Mutational analysis of a nanobody designed against a bacterial thioredoxin domain-containing protein

The target is a bacterial thioredoxin domain-containing protein, or possibly one domain of it, with the sequence: MSLEKLDTNTFEQLIYDEGKACLVMFSRKNCHVCQKVTPVLEELRLNYEESFGFYYVDVEEEKTLFQRFSLKGVPQILYFKDGEYKGKMAGDVEDDEVEQMIADVLED

The binder is a nanobody (VHH) with the starting sequence: EVQLVESGGGLVQPGRSLTLSCAASGFISSFRETGWYRQAPGKQRELVAAIIDGDTDYADSVKGRFTISRDNAKNSIYLQMNSLRPEDTALYYCAAIADVGFRRYWGQGTQVTVSS

The site on the target comprises helical residues from Thr8 to Asp17 and from Lys63 to Phe69, the loop residues Ser70 and Gly83, and the strand residues Glu84 and Tyr85. Initially, the binder's CDR1 and CDR2 lie along target Thr64 to Ser70, its framework meets the N-terminal helical stretch, and CDR3 reaches from target Glu12 and Tyr16 across Arg68 to Tyr85. Numbering is sequential along each chain and follows no antibody scheme.

All structures and effects on binding are computed from models, and none is measured. Each candidate carries script-selected mutations and is compared with the template, the best design up to that point.

The first candidate combines Glu33Tyr, Asp57Tyr and Arg104Phe, and ranks far lower than the starting design. Binder Glu33 and Arg104 originally form salt bridges with target Arg68 and Glu12, respectively. Tyr33 still hydrogen bonds to Arg68, and Phe104 lies against Glu12, Tyr16 and Arg68, but neither ring supplies a charge. Tyr57 takes up a hydrogen bond to target Gln67 as binder Asp55 loses its own. The added packing apparently cannot replace the ion pairs.

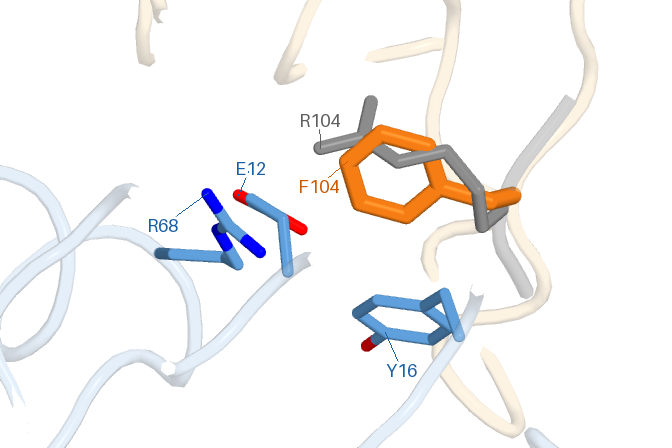
Arg104Phe is shown with target Glu12, Tyr16 and Arg68, with the old side chain in gray, the new in orange and target residues in blue. In every panel, a dashed line is a polar contact in that particular model; the description keeps to bonds found in a majority of the models.

Ile97Thr with Phe102Trp gives a predicted loss. The smaller, polar Thr97 keeps contact with target Arg68 but no longer reaches Tyr16. Trp102 stays against target Phe69 and Tyr85, while exchanging packing on Arg68 for a hydrogen bond to its backbone. Reduced nonpolar coverage may explain the result, although binder Trp106 gains contact with target Glu12.

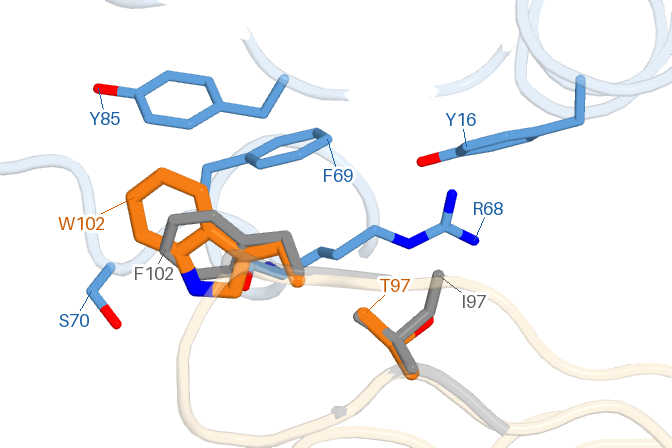
Phe102Trp and Ile97Thr are shown with target Tyr16, Arg68, Phe69, Ser70 and Tyr85.

With Glu33Trp, Ile52Asn and Arg104Tyr, predicted affinity decreases sharply. No reliable pose emerges, so the new contacts are unknown. The mutations again remove the charged partners of target Arg68 and Glu12, and also replace the isoleucine that rests on target Thr64 and Gln67.

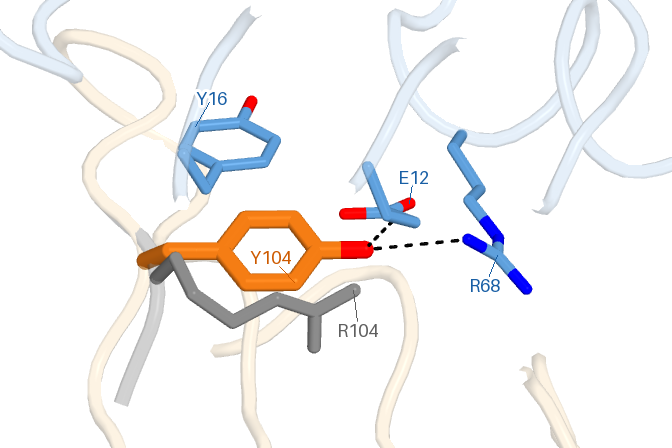
Arg104Tyr is shown beside target Glu12, Tyr16 and Arg68.

Ile52His, Gly101Trp and Arg104Phe together are predicted to impair binding severely. This complex is also too uncertain to interpret. Gly101 only grazes target Tyr85 in the template, and tryptophan may be hard to fit there, but its effect cannot be separated from the loss of binder Ile52 and Arg104.

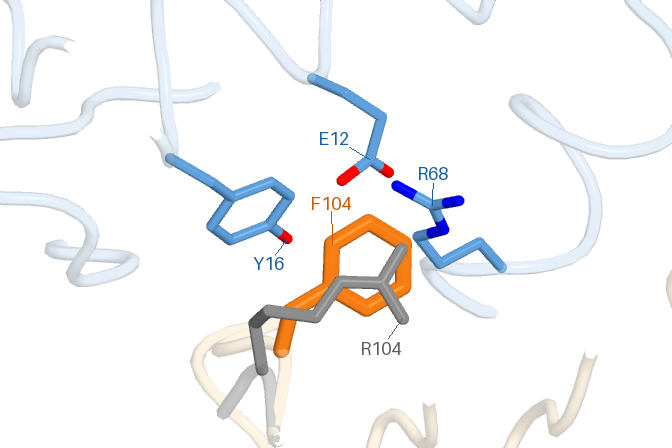
Arg104Phe is superimposed on the template's pose beside target Glu12, Tyr16 and Arg68.

Asp57Phe, Ile97Val and Gly101Leu produce a predicted gain, and this candidate becomes the template. Where Asp57 hydrogen bonds to target Thr64, Phe57 spreads across Lys63, Thr64 and Gln67, polar residues whose aliphatic portions can support a ring. Val97 retains target Arg68 but gives up Tyr16, and Leu101 only brushes Tyr85. Elsewhere, binder Arg103 gains a salt bridge to target Glu84, and the backbones of binder Ile52 and Phe102 hydrogen bond to target Gln67 and Tyr16, respectively. Both broader packing and a resettled CDR3 may contribute.

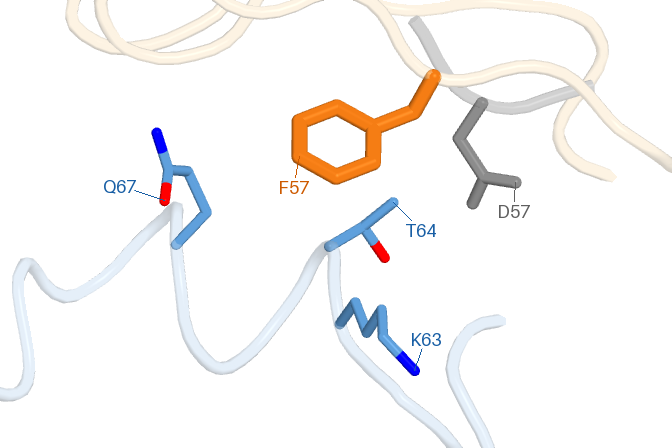
Asp57Phe is shown with target Lys63, Thr64 and Gln67.

The pairing of Asp99Lys and Arg104Met ranks higher and is carried forward. Residue 99 has no persistent target contact in either form. Met104 forfeits the salt bridge to target Glu12 but still lies against Tyr16, and it removes a positive charge from beside target Arg68. Relief of that repulsion plausibly outweighs the lost ion pair. Binder Leu101 now contacts target Glu84 and forms a main-chain hydrogen bond with the Tyr85 backbone, while binder Arg32 loses packing against Arg68.

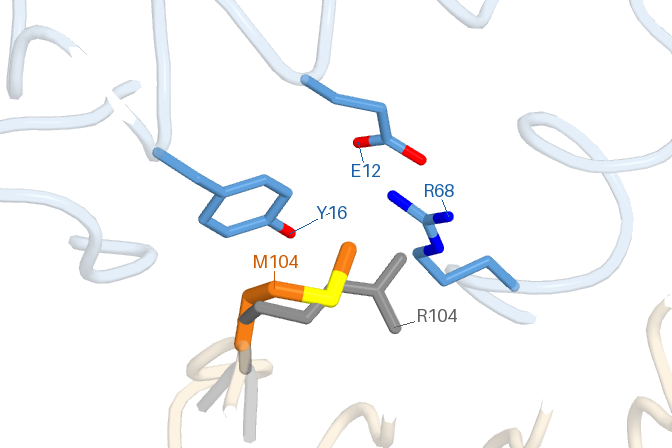
Arg104Met is shown with target Glu12, Tyr16 and Arg68.

Ile52Gln with Asp53Ser is predicted to be strongly deleterious. Gln52 preserves the isoleucine's contacts and adds a hydrogen bond to the backbone of target Thor64. However, residue 53 loses its marginal contact with target Gln67, and binder Phe57 no longer rests on that residue. These small changes do not readily explain so large a loss, though desolvating the new amide could be costly.

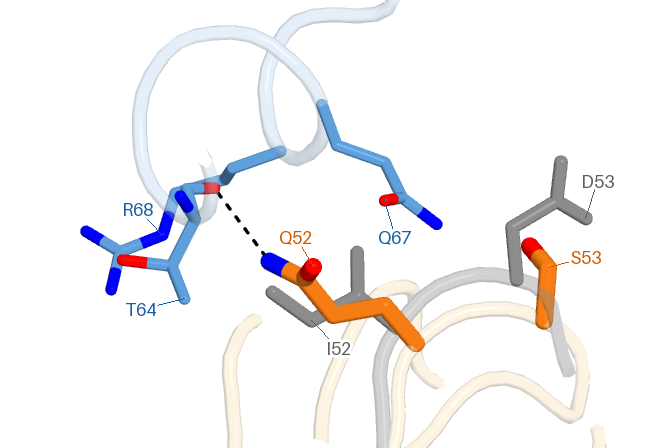
Ile52Gln and Asp53Ser are shown with target Thr64, Gln67 and Arg68.

A candidate bearing Glu33Leu, Asp53Lys and Leu101Val ranks far lower. Val101 reproduces the leucine's contacts, and Lys53 gains a hydrogen bond to target Ser70. Leu33, however, scarcely reaches target Arg68, and binder Arg32 and Ile52 lose their hydrogen bonds to target Gln67. Removing the salt bridge to Arg68 while adding positive charge nearby is a likely cause.

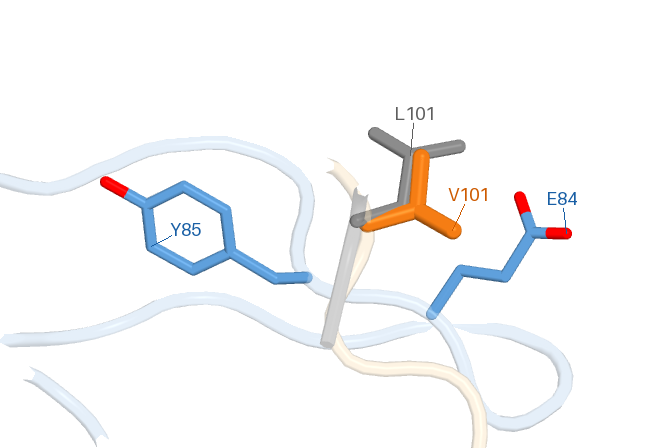
Leu101Val is shown beside target Glu84 and Tyr85.

Ile28Leu, Arg32Lys and Ile52Val are predicted to be neutral overall, and the template stays. Residue 28 makes no lasting contact. Lys32 keeps the hydrogen bond to target Ser70 and packs against Arg68, giving up the arginine's bonds to the Gln67 and Arg68 backbone. Val52 holds target Gln67 but not Thr64. These conservative replacements appear to be tolerated.

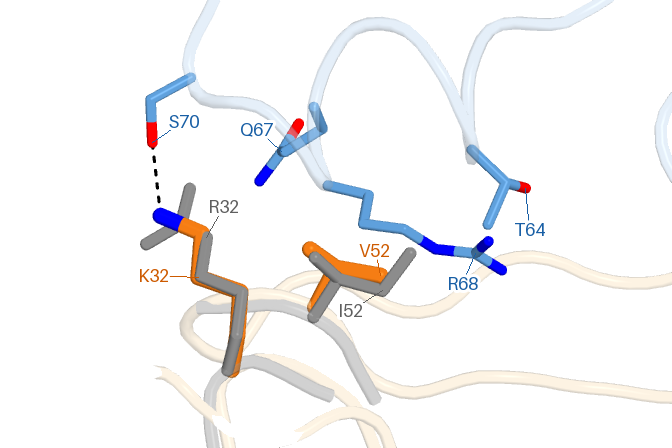
Arg32Lys and Ile52Val are shown with target Thr64, Gln67, Arg68 and Ser70.

Arg32Tyr and Asp53Leu bring a large predicted loss. The binder cannot be placed with confidence. In the template, Arg32 hydrogen bonds along target Gln67, Arg68 and Ser70, with Asp53 close by, and this polar edge may be poorly suited to a rigid ring and a hydrophobic neighbor.

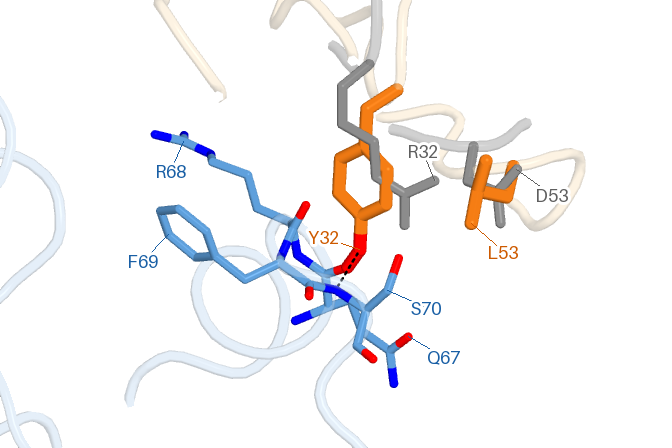
Arg32Tyr and Asp53Leu are shown with target Gln67, Arg68, Phe69 and Ser70.

For Val97Met with Met104Glu, predicted affinity decreases steeply. Without a dependable pose, any explanation rests on the template, where Val97 contacts target Arg68 and Met104 contacts Tyr16. Glutamate would bring negative charge near target Glu12, and the longer methionine might crowd Arg68.

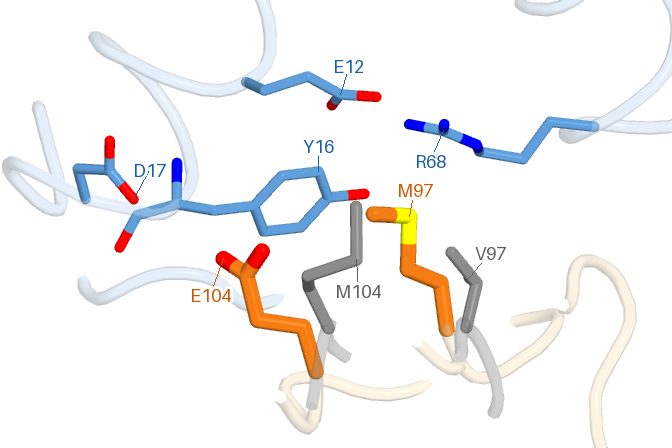
Met104Glu and Val97Met are superimposed on the template's pose with target Glu12, Tyr16, Asp17 and Arg68.

Arg32Lys with Lys99Asp leaves the ranking essentially unchanged and is not adopted. Lys32 again contacts target Arg68 and Ser70, while residue 99 remains without a steady partner. The apparent indifference to charge at 99 suggests that Arg104Met supplies the earlier gain it shares with Asp99Lys.

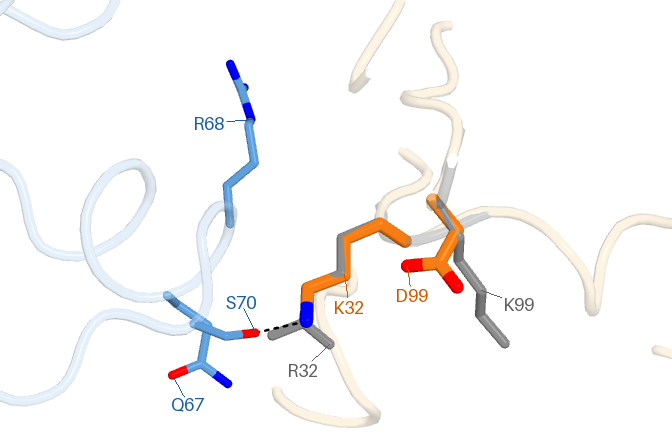
Arg32Lys and Lys99Asp are shown with target Gln67, Arg68 and Ser70.

Arg32Lys, Asp55Leu and Val100Glu are predicted to improve binding, and all three enter the template. Lys32 behaves as before. Leu55 relinquishes a hydrogen bond to target Gln67, which gains one from binder Asp53 and loses that from the Ile52 backbone. Glu100 lightly touches target Tyr85, and binder Leu47 packs against target Thr8. Because Arg32Lys also occurs in neutral candidates, the benefit more probably involves position 55 or 100, but the contacts offer no clear mechanism.

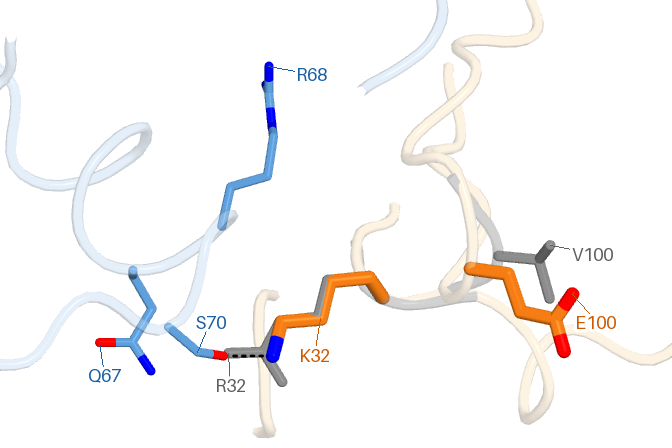
Arg32Lys and Val100Glu are shown with target Gln67, Arg68 and Ser70.

The combination of Glu100Trp, Arg103Phe and Met104Glu ranks far below the new template. Its binding mode is unresolved. Phenylalanine cannot maintain the salt bridge from position 103 to target Glu84, and glutamate at 104 again accompanies a large loss, although neither mutation is tested alone.

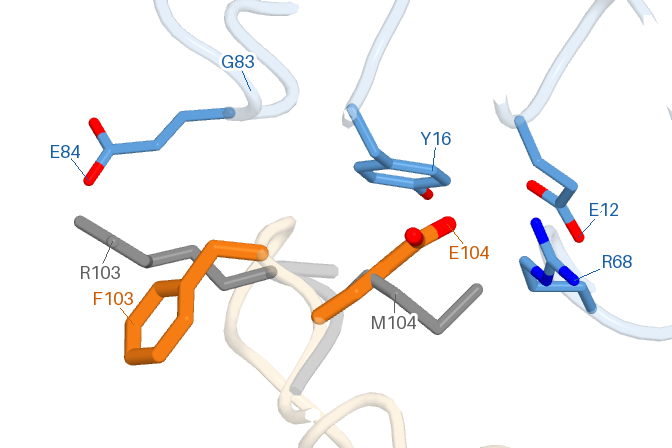
Met104Glu and Arg103Phe are superimposed on the template's pose with target Glu12, Tyr16, Arg68, Gly83 and Glu84.

Phe57Asp, Leu101Gly and Met104Arg restore three starting residues, with a large predicted loss. The hydrogen bond to target Thr64 and the salt bridge to Glu12 return, as does the like charge beside Arg68. The binder loses the packing of Phe57, the backbone bonds to target Tyr16 and Tyr85, and the ion pair between Arg103 and target Glu84. Since Arg103 itself is unchanged, a flexible glycine at 101 may leave CDR3 less well seated on the strand.

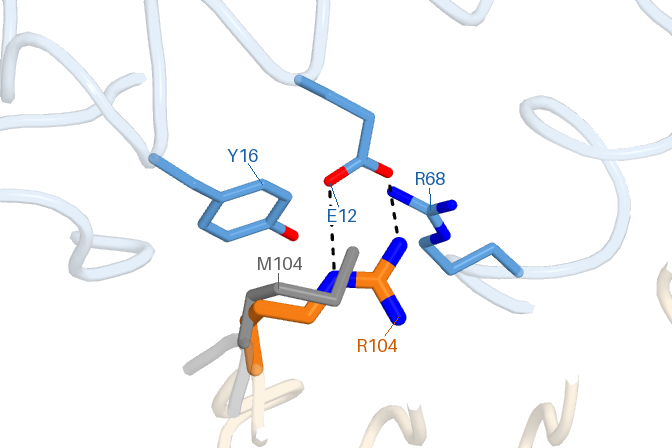
Met104Arg is shown with target Glu12, Tyr16 and Arg68.

Ile52Leu, Asp53Gly and Arg103His are predicted to be highly deleterious. The model gives no trustworthy arrangement. Glycine removes the side chain that serves target Gln67, and the shorter, mostly neutral histidine is an unlikely substitute for arginine opposite target Glu84. The altered branching of Leu52 may also matter.

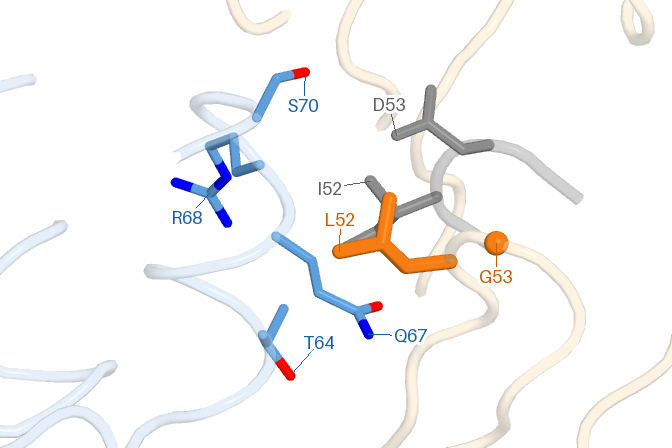
Ile52Leu and Asp53Gly are shown with target Thr64, Gln67, Arg68 and Ser70.

Glu33Gln and Asp53Asn convert two acids to amides, and predicted affinity decreases greatly. Asn53 hydrogen bonds to target Ser70 and the Gln67 backbone, while binder Lys32 loses Ser70. Gln33 makes only glancing contact with target Arg68 and Thr64, and framework Tyr37 loses target Glu12. As side-chain size hardly changes, the result points to charge, most plausibly the salt bridge to Arg68.

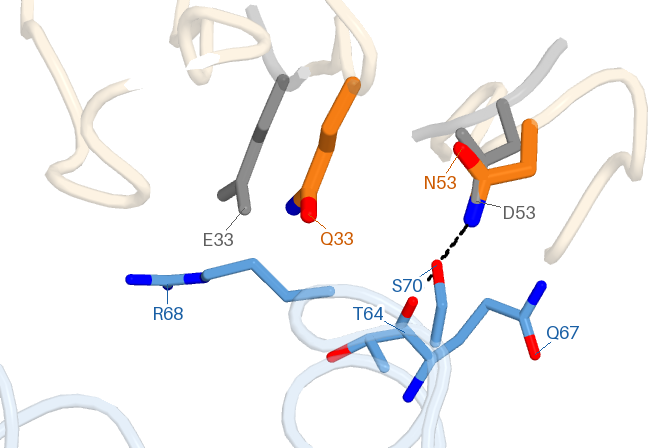
Asp53Asn and Glu33Gln are shown with target Thr64, Gln67, Arg68 and Ser70.

Ile52Tyr, Asp53His and Leu101Tyr yield a candidate that ranks far lower. New contacts cannot be assigned reliably. The rings replace smaller side chains facing target Thr64, Gln67 and the Glu84–Tyr85 strand, so steric crowding is a reasonable but unconfirmed explanation.

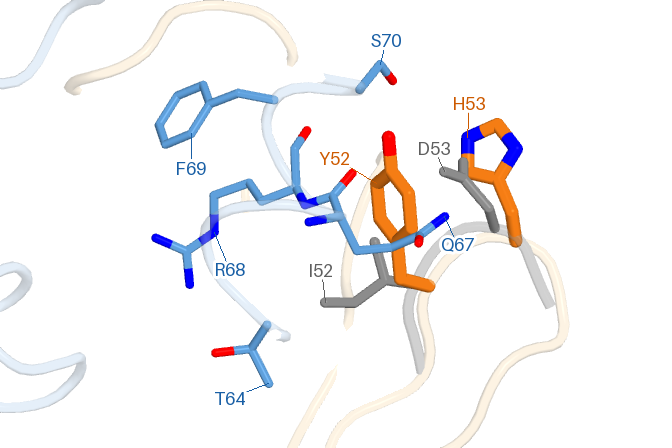
Ile52Tyr and Asp53His are superimposed on the template's pose with target Thr64, Gln67, Arg68, Phe69 and Ser70.

The best design overall carries Arg32Lys, Asp55Leu, Asp57Phe, Ile97Val, Asp99Lys, Val100Glu, Gly101Leu and Arg104Met. It ranks far higher than the start and has a confidently predicted interface. Its sequence is: EVQLVESGGGLVQPGRSLTLSCAASGFISSFKETGWYRQAPGKQRELVAAIIDGLTFYADSVKGRFTISRDNAKNSIYLQMNSLRPEDTALYYCAAVAKELFRMYWGQGTQVTVSS

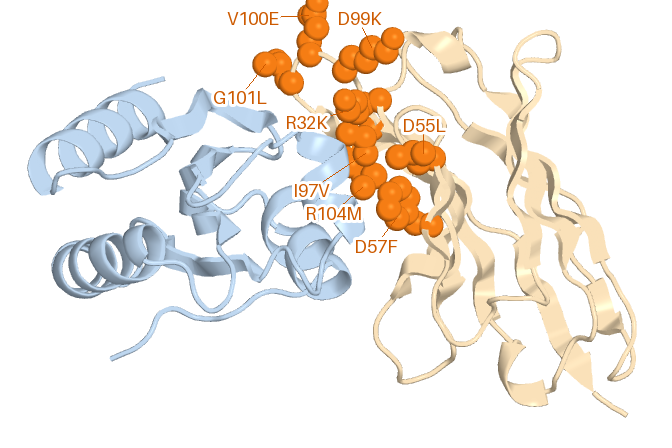
The final complex is shown with the target in pale blue, the binder in pale orange and side chains that differ from the start as orange spheres.

Taken together, the predictions favor a binder organized around target Arg68, with Glu33 supplying a countercharge and Val97 and Phe102 providing nonpolar packing. At binder position 104, uncharged methionine against target Tyr16 appears preferable to either charge, probably because target Glu12 and Arg68 are both near. Along the target helix bearing Lys63, Thr64 and Gln67, the preferred binder residues are phenylalanine at 57, a β-branched hydrophobic residue at 52 and aspartate at 53, with lysine or arginine at 32 reaching target Ser70. The target strand is best served by Leu101 and by Arg103 opposite Glu84. Framework Tyr37, Arg45 and Leu47 hold the target's N-terminal helical stretch, although alternatives there are untested.

The predictions disfavor removing the charge at binder positions 33 or 103, placing glutamate at 104, and introducing polar or aromatic side chains at 52. Because every candidate changes several residues, these preferences are inferred from combinations. Across them, an added hydrogen bond is a poor guide to predicted affinity when it comes at the expense of existing packing or the salt bridge to target Arg68.